# Mutating a minibinder against ribosomal protein bS6

The target is small ribosomal subunit protein bS6 from Bacillota.

Target sequence: MRRETGLKYELVYIIDPDVDEEARKALIERFGAMIESNGGTVEKTDEWGKRHLAYPINDKTEGYYVLVNFTAETSVPREIERNLGITESIMKYMVIRVDEKRSVVKPRAQRVAAQESASAAPATEAPAEPAQDE

Starting binder sequence: QSIYAPLMYFVREMRRRGYPMTFEEVKNDPDKYLKMLENISPEEIPNEEWIILKMAIRDWIRIYRKLQQ

A model of the two together, with the target as the first chain:
């Protein structure tokens, strides 16, 4: 039996809203490919889209949210966080290790409900804790 | 922009969901409230909202720790 069974992670990151659509697509592809080149497997990429931030980040009130569900060994999240942290157009990010109860992937209906709540009030936002290590 | 913005967001949204707490309680002992959030089931706070709340309280913890220095 192999010793290496991938653990489930969720990566959320927020792209600067002033990044154009082409550059944004390239960023999303780059981080997905980076997870896989480090031995992980991207299970799903869910673009939550441009939304109002819960609180301003770098004087911006909007950000483009991306959620990535992936499976990987425990060393991979640190490498991904390092690369997110040095990428100027990434405003915030956070990697969460999920167990099965917390790893319920939200259907589109739940995403729409959250957007409707956000448009009624500044309800959705998240700054990430960068895994800056030195 | 106020350094308290992530804290204010966290407290407001947790109270709206029925979790009693005050701004001062969370401001002065934020690790307690991070742990509380981590024990809340997905049936009570769906994952998308939970992620955003977790980012907010972790942002406050980072600010809080800098203020303690």
């Amino acid at each position: 039996m192999r010793r290496e069974t991938g653990l489930k992670y969720e990566l959320v990151y927020i792209i600067d809203p002033d990044v154009d659509e082409e550059a944004r697509k390239a960023l999303i592809e780059r981080f997905g490919a980076m997870i896989e080149s480090n031995g992980g497997t991207v299970e799903k990429t869910d673009e939550w889209g441009k939304r109002h931030l819960a609180y301003p980040i770098n004087d911006k009130t909007e950000g483009y949210y991306v959620l990535v569900n992936f499976t990987a060994e425990t060393s991979v999240p640190r490498e991904i966080e390092r690369n997110l942290g040095i990428t100027e157009s990434i405003m915030k990010y956070m990697v969460i290790r999920v167990d099965e109860k917390r790893s319920v992937v939200k259907p589109r209906a739940q995403r729409v409900a959250a957007q409707e709540s956000a448009s009624a009030a500044p309800a959705t936002e998240a700054p990430a804790e960068p895994a800056q290590d030195e | 922009q106020s350094i308290y913005a992530p804290l204010m967001y966290f407290v407001r949204e947790m109270r709206r969901r029925g979790y009693p707490m005050t701004f001062e309680e969370v401001k002065n002992d934020p690790d307690k409230y991070l742990k509380m959030l981590e024990n809340i089931s997905p049936e009570e706070i769906p994952n998308e909202e939970w992620i955003i709340l977790k980012m907010a309280i972790r942002d406050w913890i980072r600010i809080y720790r800098k203020l303690q220095q």

All structures and binding effects here are computed predictions, and none has been tested experimentally.

## Round 1: P to Y at position 6, Y to F at position 9

Q: How do two aromatic substitutions in the binder's first helix fare?

A: They are predicted to be strongly deleterious, so the starting design remains the parent sequence. Binder P6 and Y9 normally rest against target Y55, with Y9 also touching A54. The mutant cannot be placed reliably, leaving both added bulk and the missing hydroxyl as possible causes.

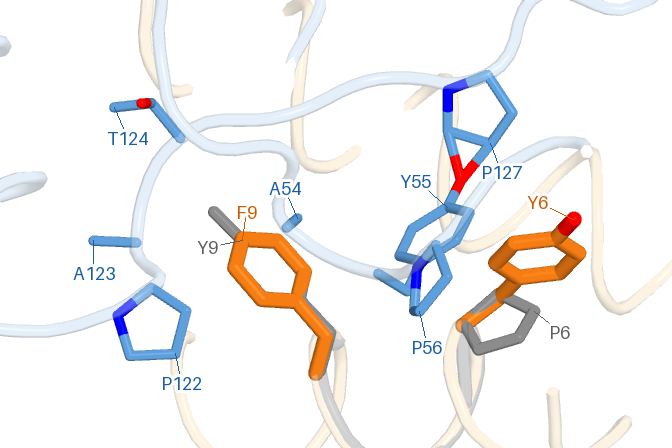
P to Y at position 6 and Y to F at position 9, overlaid on the parent pose near target A54 and Y55, with old side chains gray, new ones orange and target residues blue. Only one of the repeated predictions is pictured each time, with dashes for its possible hydrogen bonds; a bond that most other predictions lack is treated as absent in the text.

## Round 2: Q to G at position 1, N to Y at position 47

Q: What comes of trimming the first residue and adding a ring to helix 4?

A: The predicted effect is neutral, and neither mutation is kept. Binder Y47 packs and hydrogen-bonds with target E10, which N47 only grazed. However, G1 gives up contacts with target P56 and D59, and binder P42 leaves target R102 as the pose shifts. Gains and losses may cancel.

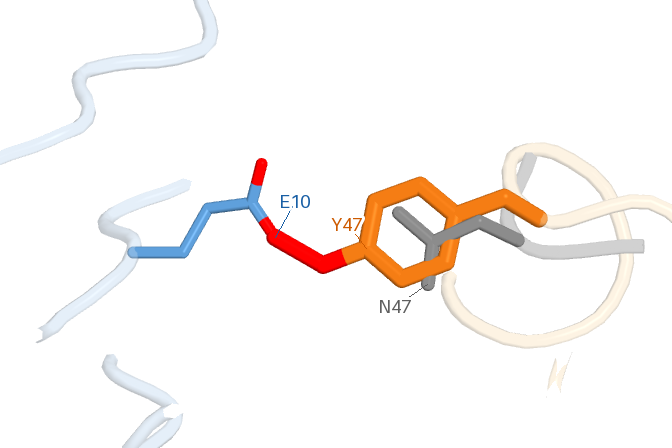
N to Y at position 47, beside target E10.

## Round 3: A to F at position 5, I to W at position 51

Q: Do larger hydrophobic side chains suit these positions?

A: The pair is predicted to be deleterious and is dropped. In the parent, A5 touches target Y55, and I51 meets target V12 and I96. The rings may crowd these sites, though no dependable pose confirms it.

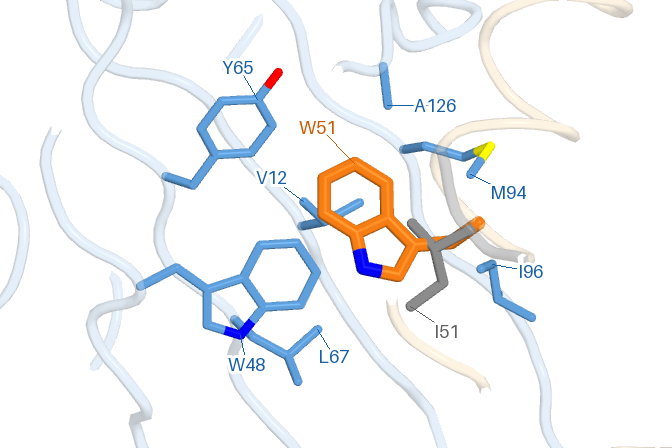
I to W at position 51, overlaid near target V12, W48 and I96.

## Round 4: Y to I at position 9, K to L at position 54

Q: What if both residues become aliphatic?

A: A strongly deleterious effect is predicted, and the parent sequence stands. Binder Y9 lies against target A54 and Y55, and K54 against target M94. Isoleucine may cover that target loop poorly, but the mutant's placement is uncertain and neither mutation is isolated.

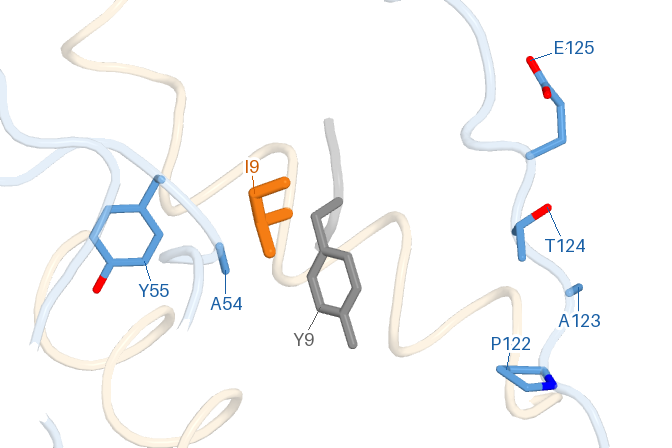
Y to I at position 9, near target A54 and Y55.

## Round 5: I to R at position 45, I to L at position 51

Q: How does replacing two isoleucines play out?

A: It is predicted to be strongly deleterious, so both stay. Binder I45 only brushes target R102, while I51 sits on target V12 and I96. Charge repulsion from R102 or altered branching at binder position 51 could matter, but there is no trustworthy pose to check.

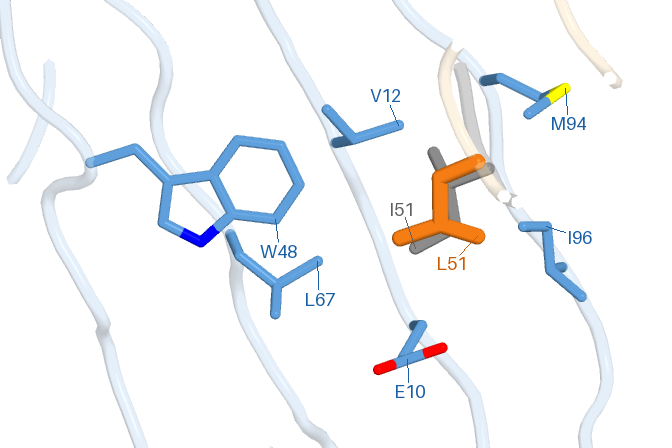
I to L at position 51, overlaid near target V12 and I96.

## Round 6: Y to W at position 9, M to N at position 55

Q: What do a larger ring and a small amide do together?

A: They are predicted to be strongly deleterious and are discarded. Binder M55 nestles among target V12, K92, Y93 and M94, a surface that short, polar asparagine probably fills poorly. Tryptophan could also disturb packing against target A54 and Y55. The mutant's binding geometry is unresolved.

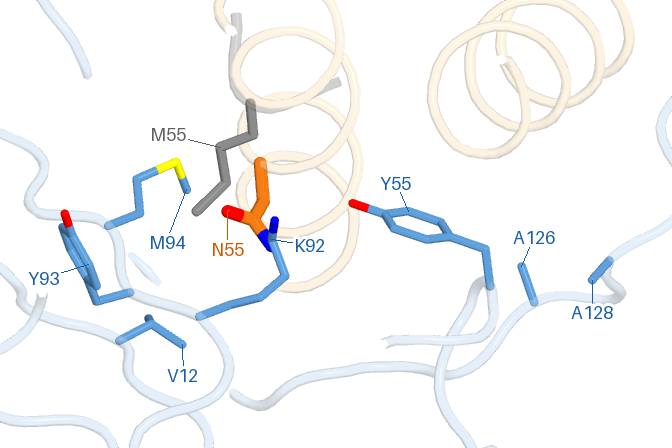
M to N at position 55, among target V12, K92, Y93 and M94.

## Round 7: E to F at position 48, R to Y at position 58

Q: Can aromatic rings stand in for two charged residues?

A: The exchange is predicted to be deleterious and is not kept. Binder F48 contacts target W48 and R51 but lacks glutamate's salt bridge to R51. Binder Y58 still touches target M94, and a shifted pose brings binder I52 onto target Y65. The lost salt bridge may outweigh that extra packing.

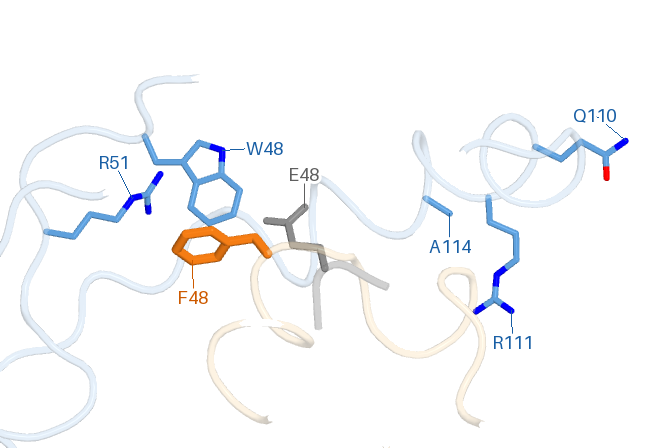
E to F at position 48, beside target W48 and R51.

## Round 8: I to M at position 45, D to E at position 59

Q: Do two conservative mutations make a difference?

A: They are predicted to be neutral, leaving the parent sequence unchanged. Binder E59 keeps the salt bridge to target K92 but loses the hydrogen bond to target Y55, which binder Y9 also leaves. Binder M45 makes no lasting contact. Keeping the negative charge may be what counts.

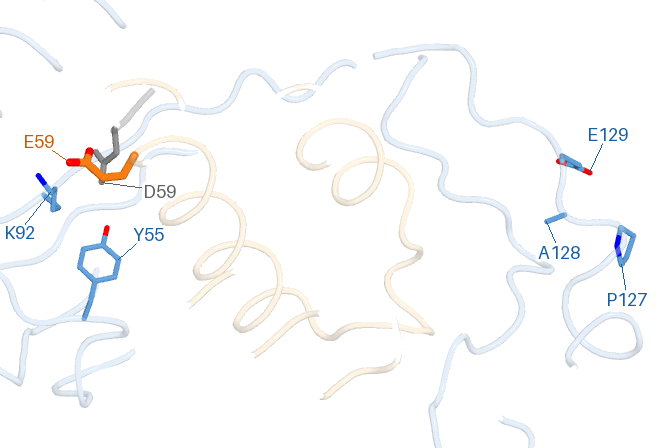
D to E at position 59, near target Y55 and K92.

## Round 9: M to F at position 55, D to K at position 59

Q: What follows from a new ring and a charge reversal?

A: The prediction is strongly deleterious, and both are rejected. No reliable pose emerges, but lysine would replace binder D59's salt bridge to target K92 with a like charge. Rigid phenylalanine may also fit around target V12 and M94 less readily than methionine.

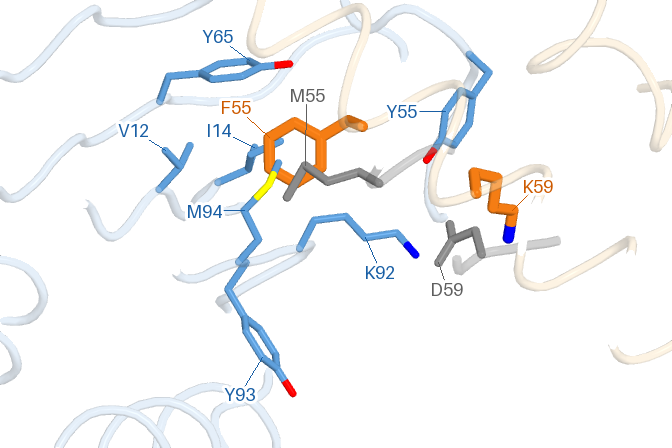
M to F at position 55 and D to K at position 59, near target V12, Y55, K92 and M94.

## Round 10: P to W at position 46, E to I at position 48

Q: How does more hydrophobic surface near the start of helix 4 fare?

A: It is predicted to be deleterious, so the parent carries on. Binder P46 has no stable target contact, whereas E48 touches target W48 and pairs with R51. Losing that charge pair is a plausible cost, although the mutant cannot be positioned with confidence.

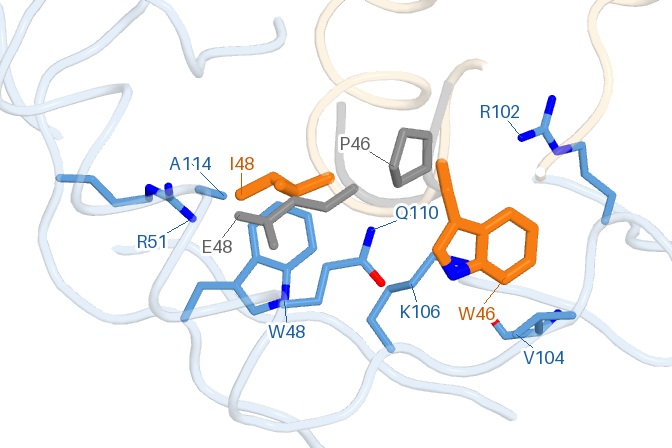
P to W at position 46 and E to I at position 48, overlaid near target W48, R51 and R102.

## Round 11: I to V at position 51, D to H at position 59

Q: What happens with a shorter hydrophobe and an imidazole?

A: This combination is predicted to be deleterious and is set aside. Valine may reach target V12 and I96 less well, and histidine cannot form aspartate's salt bridge to target K92. Without a settled pose, both remain inferences.

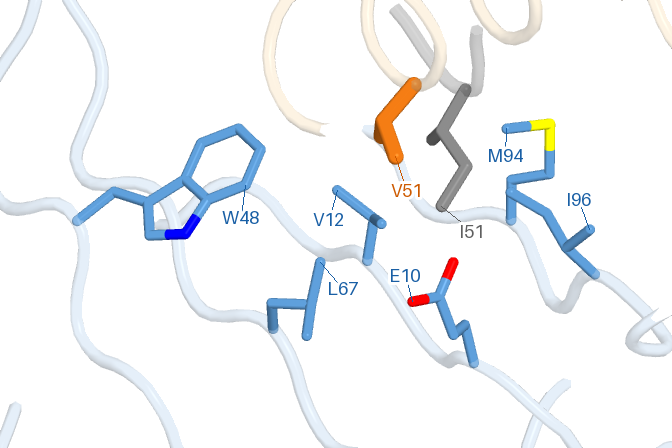
I to V at position 51, near target V12 and I96.

## Round 12: I to A at position 52, R to K at position 58

Q: Does shortening two helix 4 side chains matter?

A: The mutations are predicted to be strongly deleterious, and neither survives. Contacts offer little explanation: binder I52 has no consistent target partner, R58 simply leans on target M94, and the mutant's pose is uncertain.

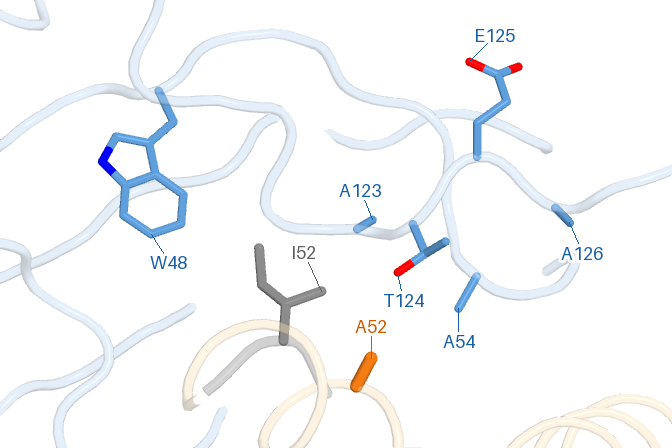
I to A at position 52, near target W48 and A54.

## Round 13: W to Y at position 50, K to L at position 54

Q: What about a smaller ring paired with leucine?

A: Together they are predicted to be strongly beneficial, giving a new parent sequence. Binder Y50 keeps tryptophan's contact with target R102 but releases I96, while binder L54 covers target I96 as well as M94. The pose shifts, bringing binder I51 onto target L67 and letting binder R58 hydrogen-bond to the backbone of target V95.

Leucine plausibly suits this hydrophobic strand surface. It also appeared in round 4, so its accompanying mutation evidently matters.

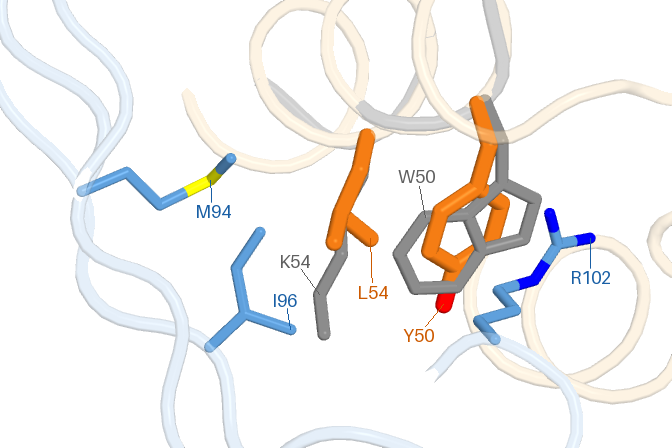
W to Y at position 50 and K to L at position 54, beside target M94, I96 and R102.

## Round 14: R to W at position 58, D to Y at position 59

Q: How does the new parent respond to adjacent aromatics?

A: They are predicted to be strongly deleterious and are dropped. The mutations remove binder R58, which bonds to target V95's backbone, and D59, which bonds to target Y55 and K92. Rings probably cannot reproduce those polar links, and no convincing pose is found.

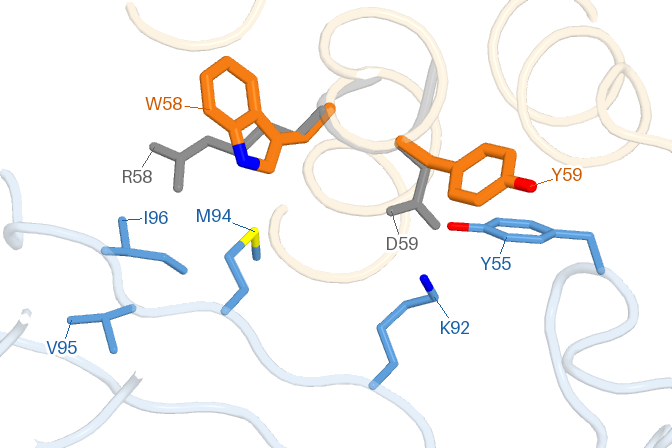
R to W at position 58 and D to Y at position 59, overlaid near target Y55, K92 and V95.

## Round 15: M to R at position 36, L to K at position 54

Q: What if lysine returns alongside an arginine in helix 3?

A: The result is predicted to be deleterious, so M36 and L54 stay. Binder K54 still touches target M94 and I96, and binder position 36 has no regular contact either way. A charge likely suits this greasy patch less than leucine does, though R36 could contribute indirectly.

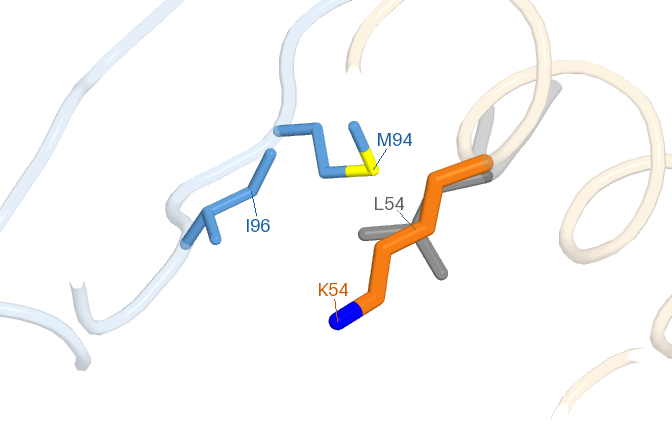
L to K at position 54, against target M94 and I96.

## Round 16: M to E at position 8, N to H at position 47

Q: What do an acid in helix 1 and a histidine in helix 4 bring?

A: They are predicted to be beneficial, and both join the parent sequence. Binder N47 now hydrogen-bonds to target E10, and H47 keeps that bond while adding packing. Binder I45 loses a backbone hydrogen bond to target R102. Histidine's fit may explain the gain, but E8 could help despite lacking a steady target contact.

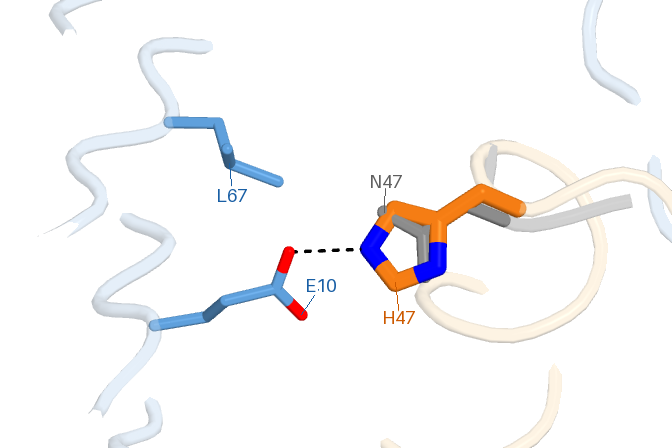
N to H at position 47, near target E10 and L67.

## Round 17: E to D at position 38, I to Q at position 45

Q: Do a shorter acid and a polar loop residue change anything?

A: The pair is predicted to be neutral and is not carried forward. Binder E38 only skims target R102, whereas D38 forms a salt bridge with target K101. Binder I40's lost backbone hydrogen bond to target R102 may offset this, and binder Q45 finds no lasting partner.

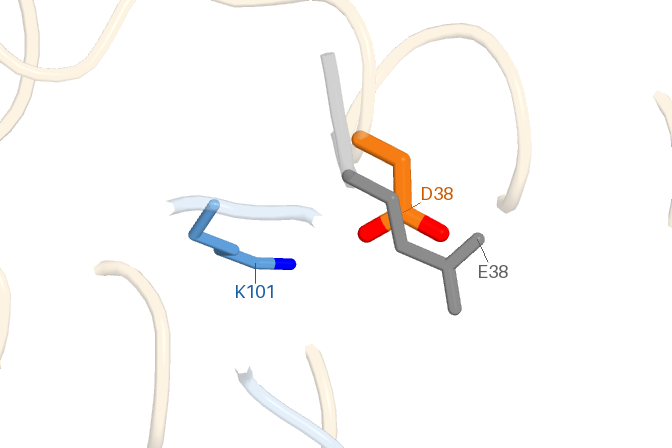
E to D at position 38, beside target K101.

## Round 18: E to D at position 44, E to R at position 48

Q: What happens when one acid shortens and another becomes basic?

A: A beneficial effect is predicted, and both mutations are kept. Binder R48 still lies against target W48 but trades glutamate's salt bridge with target R51 for one with target D46. That pairing may outweigh the like charge of nearby R51. Binder D44 loses a glancing contact with target K106, and its contribution is not isolated.

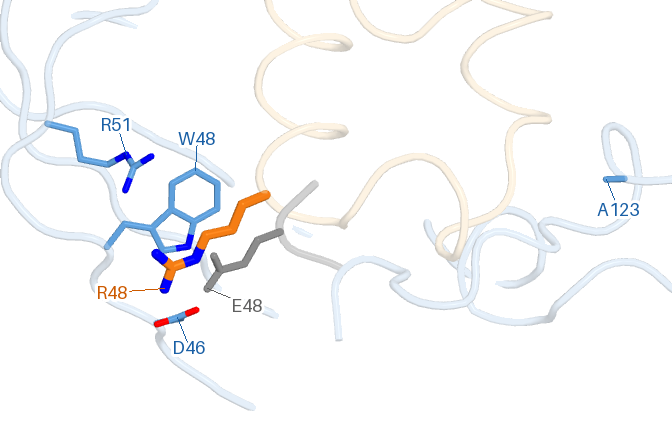
E to R at position 48, among target D46, W48 and R51.

## The resulting design

The round 18 design is the best overall, with predicted binding far better than the start. It carries E8, D44, H47, R48, Y50 and L54.

Final binder sequence: QSIYAPLEYFVREMRRRGYPMTFEEVKNDPDKYLKMLENISPEDIPHREYIILLMAIRDWIRIYRKLQQ

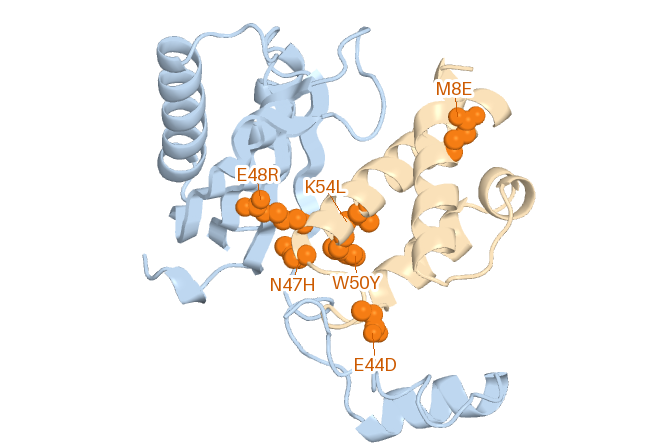
The final complex, with the target pale blue, the binder pale orange and mutated side chains as orange spheres.

## What bS6 wants from a binder

The predictions favor a helix that lays aliphatic side chains on the target's strands: binder I51, L54 and M55 together cover target V12, I14, W48, M94 and I96. Binder A5, P6 and Y9 add a second patch around target Y55.

Around this core, they favor an acid at binder position 59 for target K92, arginine at 58 for target V95's backbone, histidine at 47 for target E10, and tyrosine at 50 against target R102, which also bonds to the binder's loop backbone. Binder position 48 appears to want a long, charged side chain that rests on target W48 and reaches a salt bridge partner.

The predictions disfavor designs that replace binder Y9, I51, M55 or R58, remove the acid at 59, or make 48 hydrophobic. Because mutations came in pairs, each single-position preference remains an inference.